The target was a DUF6314 domain-containing protein from Gammaproteobacteria, and the sequence used may represent a single domain. The binding site lay across a set of β-strands rich in aliphatic and aromatic side chains, bordered by loops carrying several charged residues.

Target sequence: MSVTERTGAVERPTIVSVLAVLAERLPQIRRLSIEVRSRKACGCTGRGQGEVVVRRASDGAIAFEERGSFELAATGARLPFRNALRWSVHADRIVLAHCRHDTRAGTRLLEFRAAVSQDRTTLHAAAPHQCGSDCYDARLNLVEDGFDLHWRITGPRKDEDLLHRYRSTLED

Starting nanobody (VHH) sequence: EVQLVESGGGQVETGGSLRLSCQASGSYFGDFPMAWFRQRPGKEREFVATIYWAGGETTYGSSVKGRFTISRDNAKSTVYLQMNSLKPEDTAVYYCYAYTVISFSWGQGTQVTVSS

Modelled complex:
Amino acid sequence: MSVTERTGAVERPTIVSVLAVLAERLPQIRRLSIEVRSRKACGCTGRGQGEVVVRRASDGAIAFEERGSFELAATGARLPFRNALRWSVHADRIVLAHCRHDTRAGTRLLEFRAAVSQDRTTLHAAAPHQCGSDCYDARLNLVEDGFDLHWRITGPRKDEDLLHRYRSTLED
Amino acid sequence: EVQLVESGGGQVETGGSLRLSCQASGSYFGDFPMAWFRQRPGKEREFVATIYWAGGETTYGSSVKGRFTISRDNAKSTVYLQMNSLKPEDTAVYYCYAYTVISFSWGQGTQVTVSS
Repeated sequence: MSVTERTGAVERPTIVSVLAVLAERLPQIRRLSIEVRSRKACGCTGRGQGEVVVRRASDGAIAFEERGSFELAATGARLPFRNALRWSVHADRIVLAHCRHDTRAGTRLLEFRAAVSQDRTTLHAAAPHQCGSDCYDARLNLVEDGFDLHWRITGPRKDEDLLHRYRSTLED
Repeated sequence: EVQLVESGGGQVETGGSLRLSCQASGSYFGDFPMAWFRQRPGKEREFVATIYWAGGETTYGSSVKGRFTISRDNAKSTVYLQMNSLKPEDTAVYYCYAYTVISFSWGQGTQVTVSS
């Protein structure tokens, strides 16, 4: 996403970073769908959908309050879910954290940085998040009305791909 | 990762009570819904109860509503299933289950046997 601006008599191209586009889209998100594929026999393959309530925190971070339901493919069970995420926008990175229900403290999960790249719609996590023996990595793709967050989770008992589709509308 | 360990199973007479515990441990990202499932002999796993994060909503399978109560103690990372008025058809392996926005986990199961 490149934008050319005129400054005086000389044209200078301006490149709009994927981070800047993501930062503008985060407050617009309203819905979430989830697909999970596990390669483990007792894994959690399934699909879900829900709503996202977006709030601006006092320090300028963007908070996602997510709620919905998830259907497990193996058992047919429908489980309600809720989650709280926090996106902290900085000049050179966006930090994703998970917030606990009873506290404002969050656990930092991933950091997305602008990189020199030919792909103007994709961000990769600067480093995976290590949680015990499990490795959580992710990439984020901008799409027309939101973004997709692709998780790759690997560990002794986990071999999972997750796709979280965040969308600004509605629709239908 | 989230590791789940169930305990509290055992043998009890019809009409009796038992309390199951499921302790969550390991590094994880925060609160998540927890659930109990069971697998009766010769049957597939079936839903028993779910509890959202602290103080959250609960839901129950129709065969256990009114007799079983799910609760959680987030300070101890533990979910409980209080089972009252037990019947022989409640005999099953009971499994703890955790859903996070990122990952899912099952426990190893604990056997409950209700004798006539």

All structures and effects on binding described here were predicted by computation, and none was measured. Residues are numbered sequentially along each chain, without an antibody numbering scheme.

In the starting model, the binder's CDR3 lay against the strands, CDR1 reached target H98 and H101, and CDR2 and the framework covered target L79, P80 and R82. Each step made substitutions in the running best, initially the starting design, and these were carried forward only if the variant ranked better.

## Step 1

F29L, W53Y and Y99E together lowered predicted affinity. Binder F29 (CDR1) had packed against target H98, L109, H129 and Y136, W53 (CDR2) against R82 and H101, and Y99 (CDR3) against F70 and F81. The variant could not be placed reliably. A carboxylate beside two phenylalanines was a plausible cost, although its effect was not isolated.

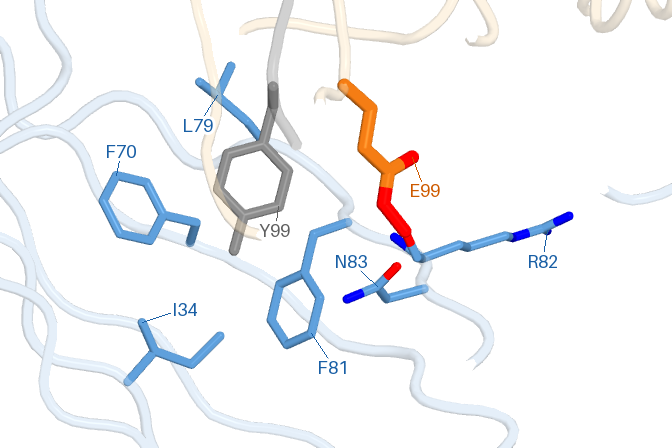
Y99E near target F70, L79 and F81, with the old side chain in gray, the new one in orange and target residues in blue. Here and below, any dashes link polar atoms that lie close in one sampled model; the text counts only contacts that most of the models share.

## Step 2

The variant with D31V, P33R and Y99W ranked worse. In CDR1, D31 had hydrogen-bonded to the backbone of target H101, while P33 shared target F81 with binder Y99. No dependable pose emerged, but valine cannot form a side-chain hydrogen bond, and two larger residues may have crowded F81.

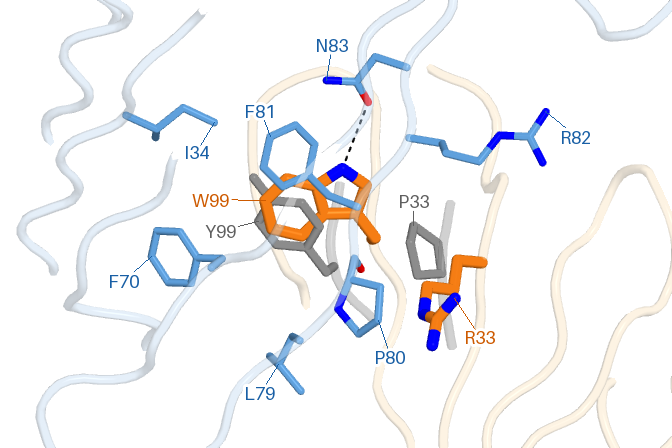
Y99W and P33R beside target F70, P80 and F81.

## Step 3

For S27T, W53Y and Y97D, the predicted effect was negative. Binder S27 (CDR1) had only grazed target C131 and W53 had met R82 and H101, whereas Y97 (CDR3) covered the nonpolar C44, L72 and L79. Aspartate probably suited that patch poorly, though the variant's position remained uncertain.

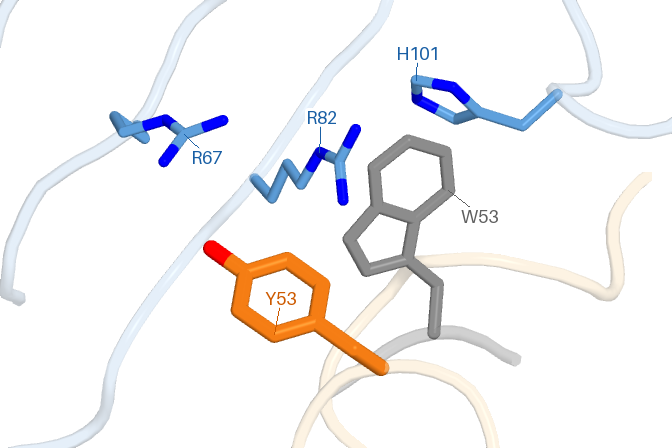
W53Y with target R67, R82 and H101.

## Step 4

W53Q and A54K, both in CDR2, left the ranking about the same and were not kept. Q53 lost the tryptophan's packing against target R82 and H101, and K54 brushed R82 where alanine had made no steady contact. This suggested that the large ring at position 53 contributed little.

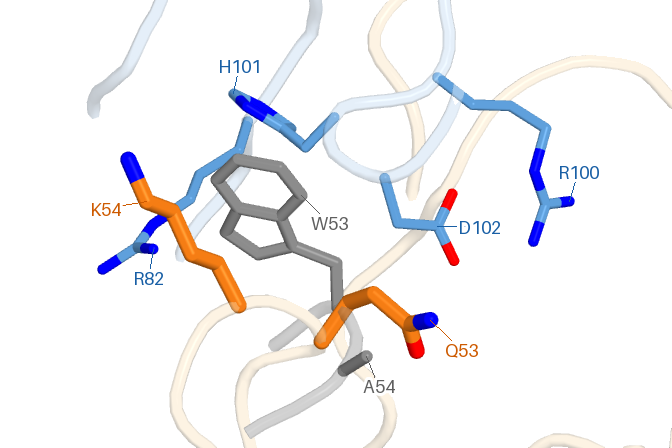
W53Q and A54K near target R82, R100, H101 and D102.

## Step 5

Predicted affinity fell with D31Y and I102R. Binder I102 (CDR3) had sat among target Y136, W151 and I153, a hydrophobic setting in which a charge would be costly to bury. The hydrogen bond from binder D31 to target H101 was also at risk. Without a reliable pose, both explanations remained inferences.

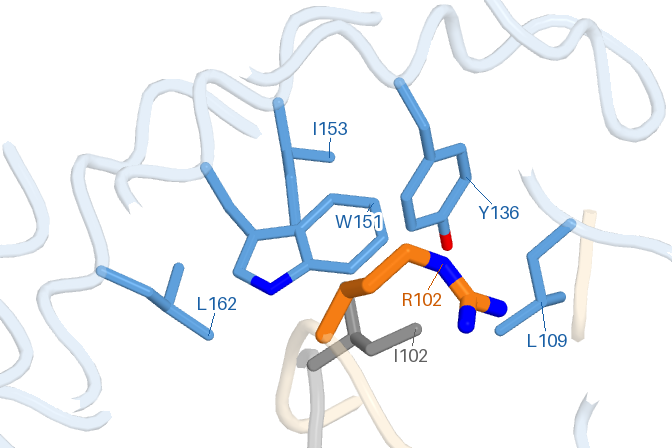
I102R among target L109, Y136, W151, I153 and L162.

## Step 6

Combining W53P, Y97R and S105L gave a design that ranked worse, and its binding mode was unresolved. Binder S105 (CDR3) had scarcely reached target K158. More likely costs were the charge at position 97, beside target L72 and L79, and a proline constraining the CDR2 backbone.

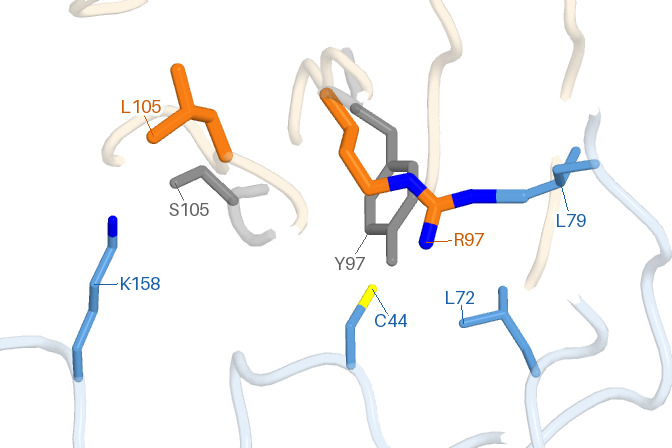
Y97R and S105L with target C44, L72, L79 and K158.

## Step 7

F29M, Y97K and S105T had a negative predicted effect. The binder gave up two aromatic rings, one against target H98, L109, H129 and Y136 and the other against C44, L72 and L79. Flexible methionine and charged lysine may have covered these surfaces less well, but the new contacts could not be established.

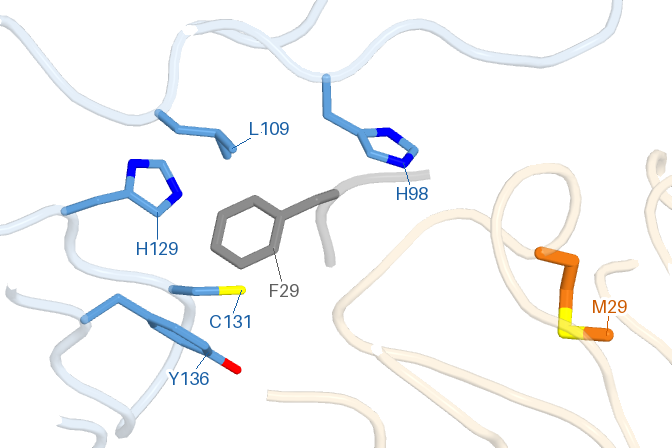
F29M, with the variant laid onto the earlier design's pose, near target H98, L109, H129 and Y136.

## Step 8

With I102P, S103F and F104G in CDR3, predicted affinity dropped. Binder I102 had packed against target Y136, W151 and I153, S103 had hydrogen-bonded to K158 and E160, and F104 had rested on V36, C44 and F70. No trustworthy pose resulted. Besides replacing these side chains, introducing proline and glycine could have reshaped the loop.

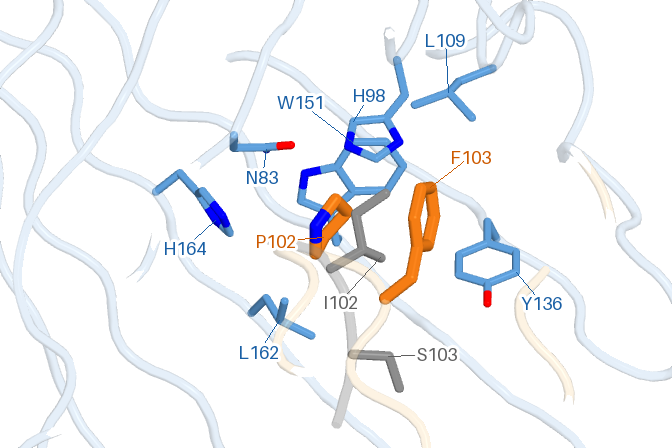
I102P and S103F near target Y136, W151 and L162.

## Step 9

The pair D31N and S105K ranked worse, and the complex was poorly defined. Asparagine kept the size of D31 but removed its charge near target R100 and H101, while lysine added a positive charge near target K158. Either could have impaired the electrostatic match.

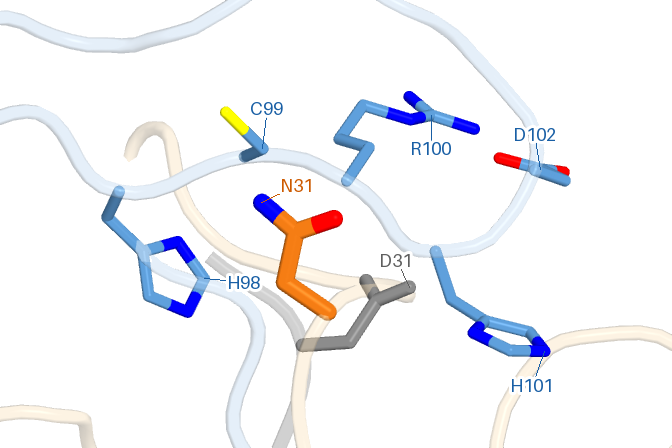
D31N alongside target R100, H101 and D102.

## Step 10

V101I and I102F raised predicted affinity, and this variant became the running best. Binder I101 retained the valine's contact with target N83 and added H98. F102 kept target Y136 and W151, lost I153 and reached L109 and L162. The larger hydrophobic pair in CDR3 apparently filled the strand surface better, even though binder P33 loosened from target F81.

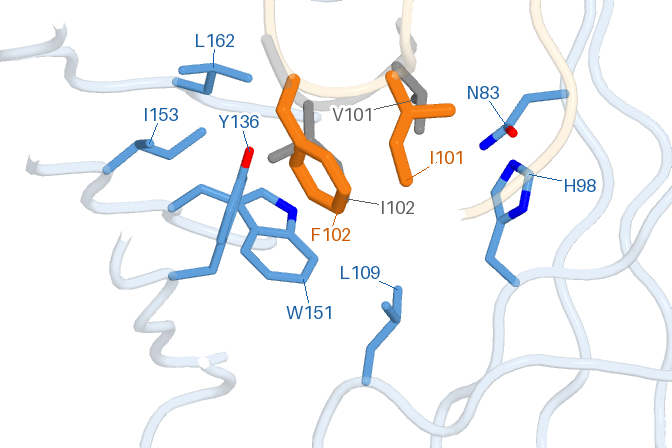
I102F and V101I with target N83, H98, L109, Y136, W151 and L162.

## Step 11

The predicted effect of D31F with Y99F was negative. In the running best, binder D31 formed a salt bridge with target R100 as well as its hydrogen bond to H101, and Y99 lay against F70 and F81. The variant had no reliable pose. Phenylalanine at position 31 could supply neither polar interaction, which seemed a greater loss than the hydroxyl at 99.

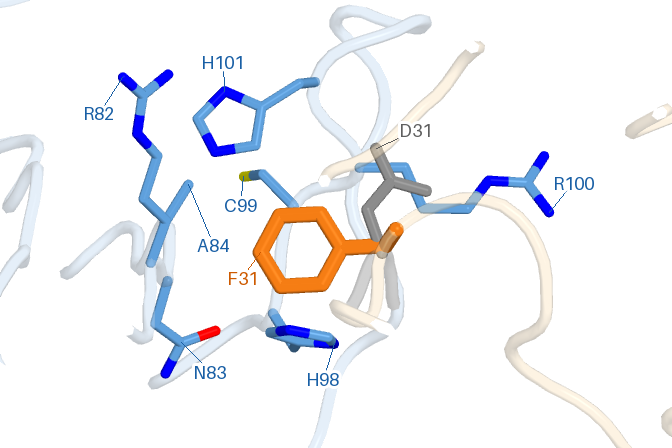
D31F near target H98, R100 and H101.

## Step 12

The design carrying G30F, P33N and Y99F ranked far better and became the running best. In CDR1, F30 lightly touched target H98, R100 and Y136, where glycine had grazed only H98, and N33 stayed as loosely engaged as proline. Binder F99 moved from target F70 and F81 to L79, while I101 gained I34 and F81. Repacking of CDR3 may have helped, but these modest changes did not fully explain so large a gain.

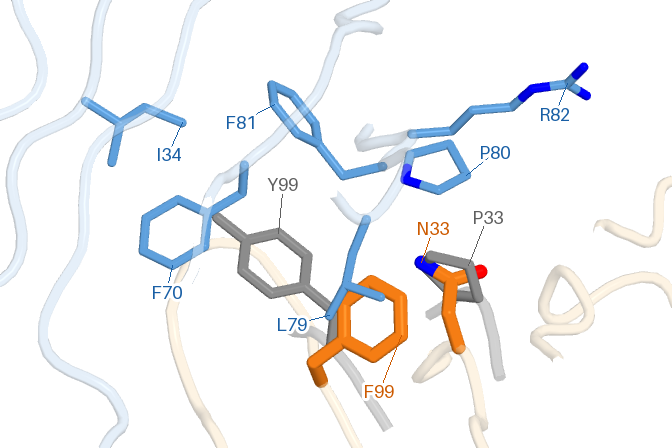
Y99F and P33N beside target I34, F70, L79, P80 and F81.

## Step 13

Predicted affinity fell sharply with F29Y and D31K. Binder F29 had been surrounded by target H98, T107, L109, H129, C131 and Y136, possibly leaving little room for a hydroxyl. D31K reversed the charge that had paired with target R100, making repulsion plausible. The variant could not be positioned with confidence.

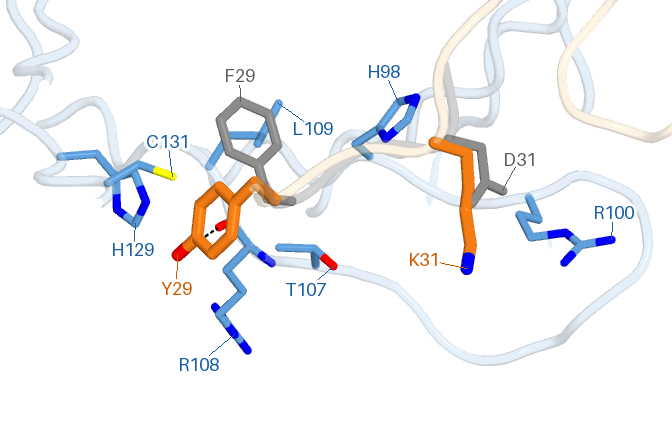
D31K and F29Y with target H98, R100, L109 and H129.

## Step 14

F30S, Y52S and F104H together ranked worse. Binder S30 only skimmed target R82, and S52 (CDR2) reduced the tyrosine's packing on P80, F81 and R82 to a glancing contact with P80. Binder H104 kept target C44 and gained G43 and a hydrogen bond to E160, but lost V36 and F70. Framework F37 also left target A77 and L79. The lost nonpolar packing probably outweighed the new contacts.

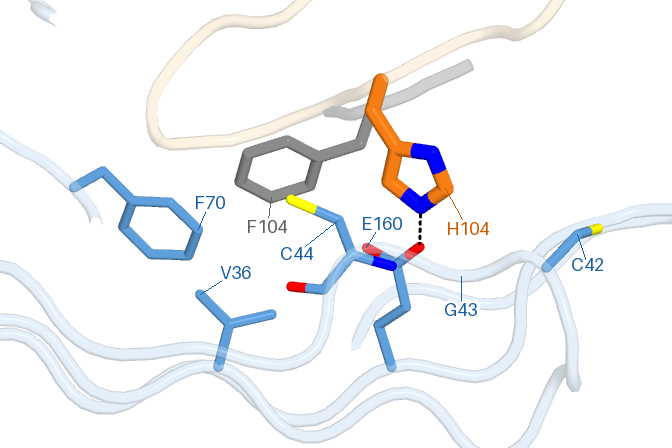
F104H near target V36, G43, C44, F70 and E160.

## Step 15

With Y52F, W53Y and F102W, predicted affinity rose, and all three were carried forward. Binder F102 had by then packed against target L85, H98 and W151. Tryptophan kept these and added N83, L109, I153 and L162. In CDR2, F52 retained only target R82 and Y53 had no steady contact, while framework W106 lost its hydrogen bond to target C42. The broader ring at 102 offered a plausible explanation, although it was not tested alone.

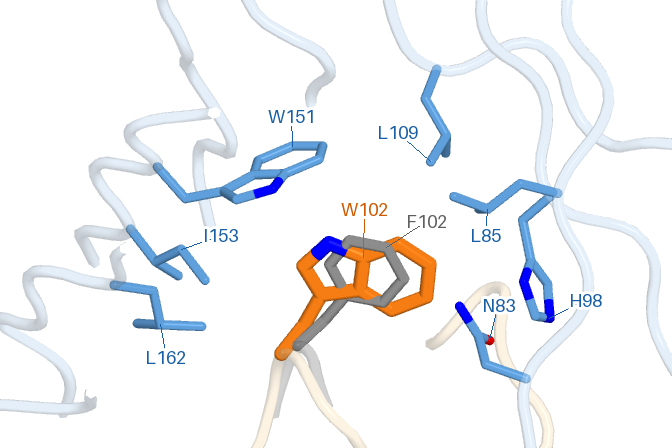
F102W among target N83, L85, H98, L109, W151, I153 and L162.

## Step 16

D31F and W102F had a strongly negative predicted effect and were discarded. Binder F31 lay against target H98, C99 and G106, without the salt bridge to R100 or the hydrogen bond to H101. F102 gained target H164 but lost N83, I153 and L162, and binder F29 withdrew from target H98 and Y136. The anchoring of both CDR1 and CDR3 appeared to suffer.

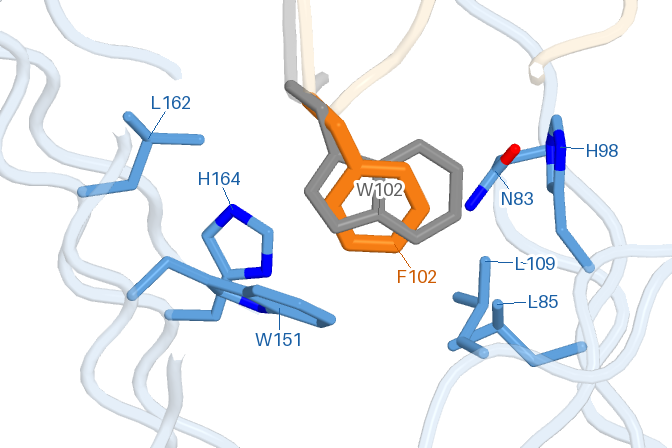
W102F with target L85, H98, L109, W151 and H164.

## Final design

The best design overall came from step 15. It carried G30F, P33N, Y52F, W53Y, Y99F, V101I and I102W and ranked far better than the start, with a moderately confident predicted interface.

Final sequence: EVQLVESGGGQVETGGSLRLSCQASGSYFFDFNMAWFRQRPGKEREFVATIFYAGGETTYGSSVKGRFTISRDNAKSTVYLQMNSLKPEDTAVYYCYAFTIWSFSWGQGTQVTVSS

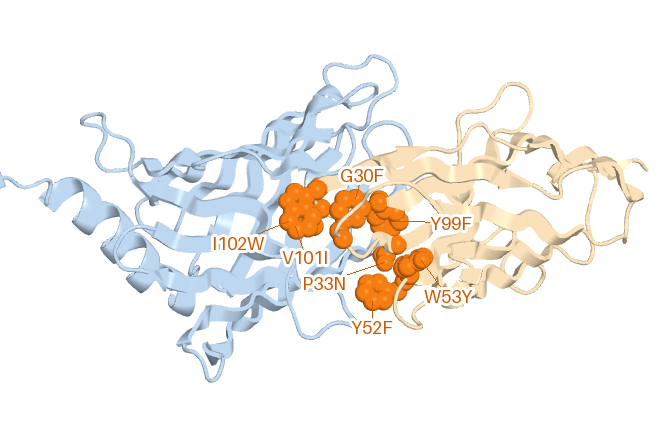
The final complex, with the target in pale blue, the binder in pale orange and side chains that differ from the start as orange spheres.

## What the predictions favored

The predictions favored a largely hydrophobic CDR3 spread over the target's strands. Binder W102 filled the site around target L85, L109 and W151, I101 met I34 and F81, and F104 covered V36, C44 and F70. Binder Y97 and F99, with framework F37 and F47, gathered aromatic rings around target L79, and S103 hydrogen-bonded to target K158. In CDR1, the favored arrangement paired phenylalanine at 29, against target H98 and Y136, with aspartate at 31, engaging target R100 and H101. Position 53 appeared more permissive.

Variants ranked worse whenever they replaced F29, D31 or F104, or put a charge at 97, 99 or 102. Because substitutions always came in groups, these preferences were inferred from recurring patterns. Overall, the predictions favored keeping the acidic contact with the target's loop and avoiding charge or lost bulk over its hydrophobic strands.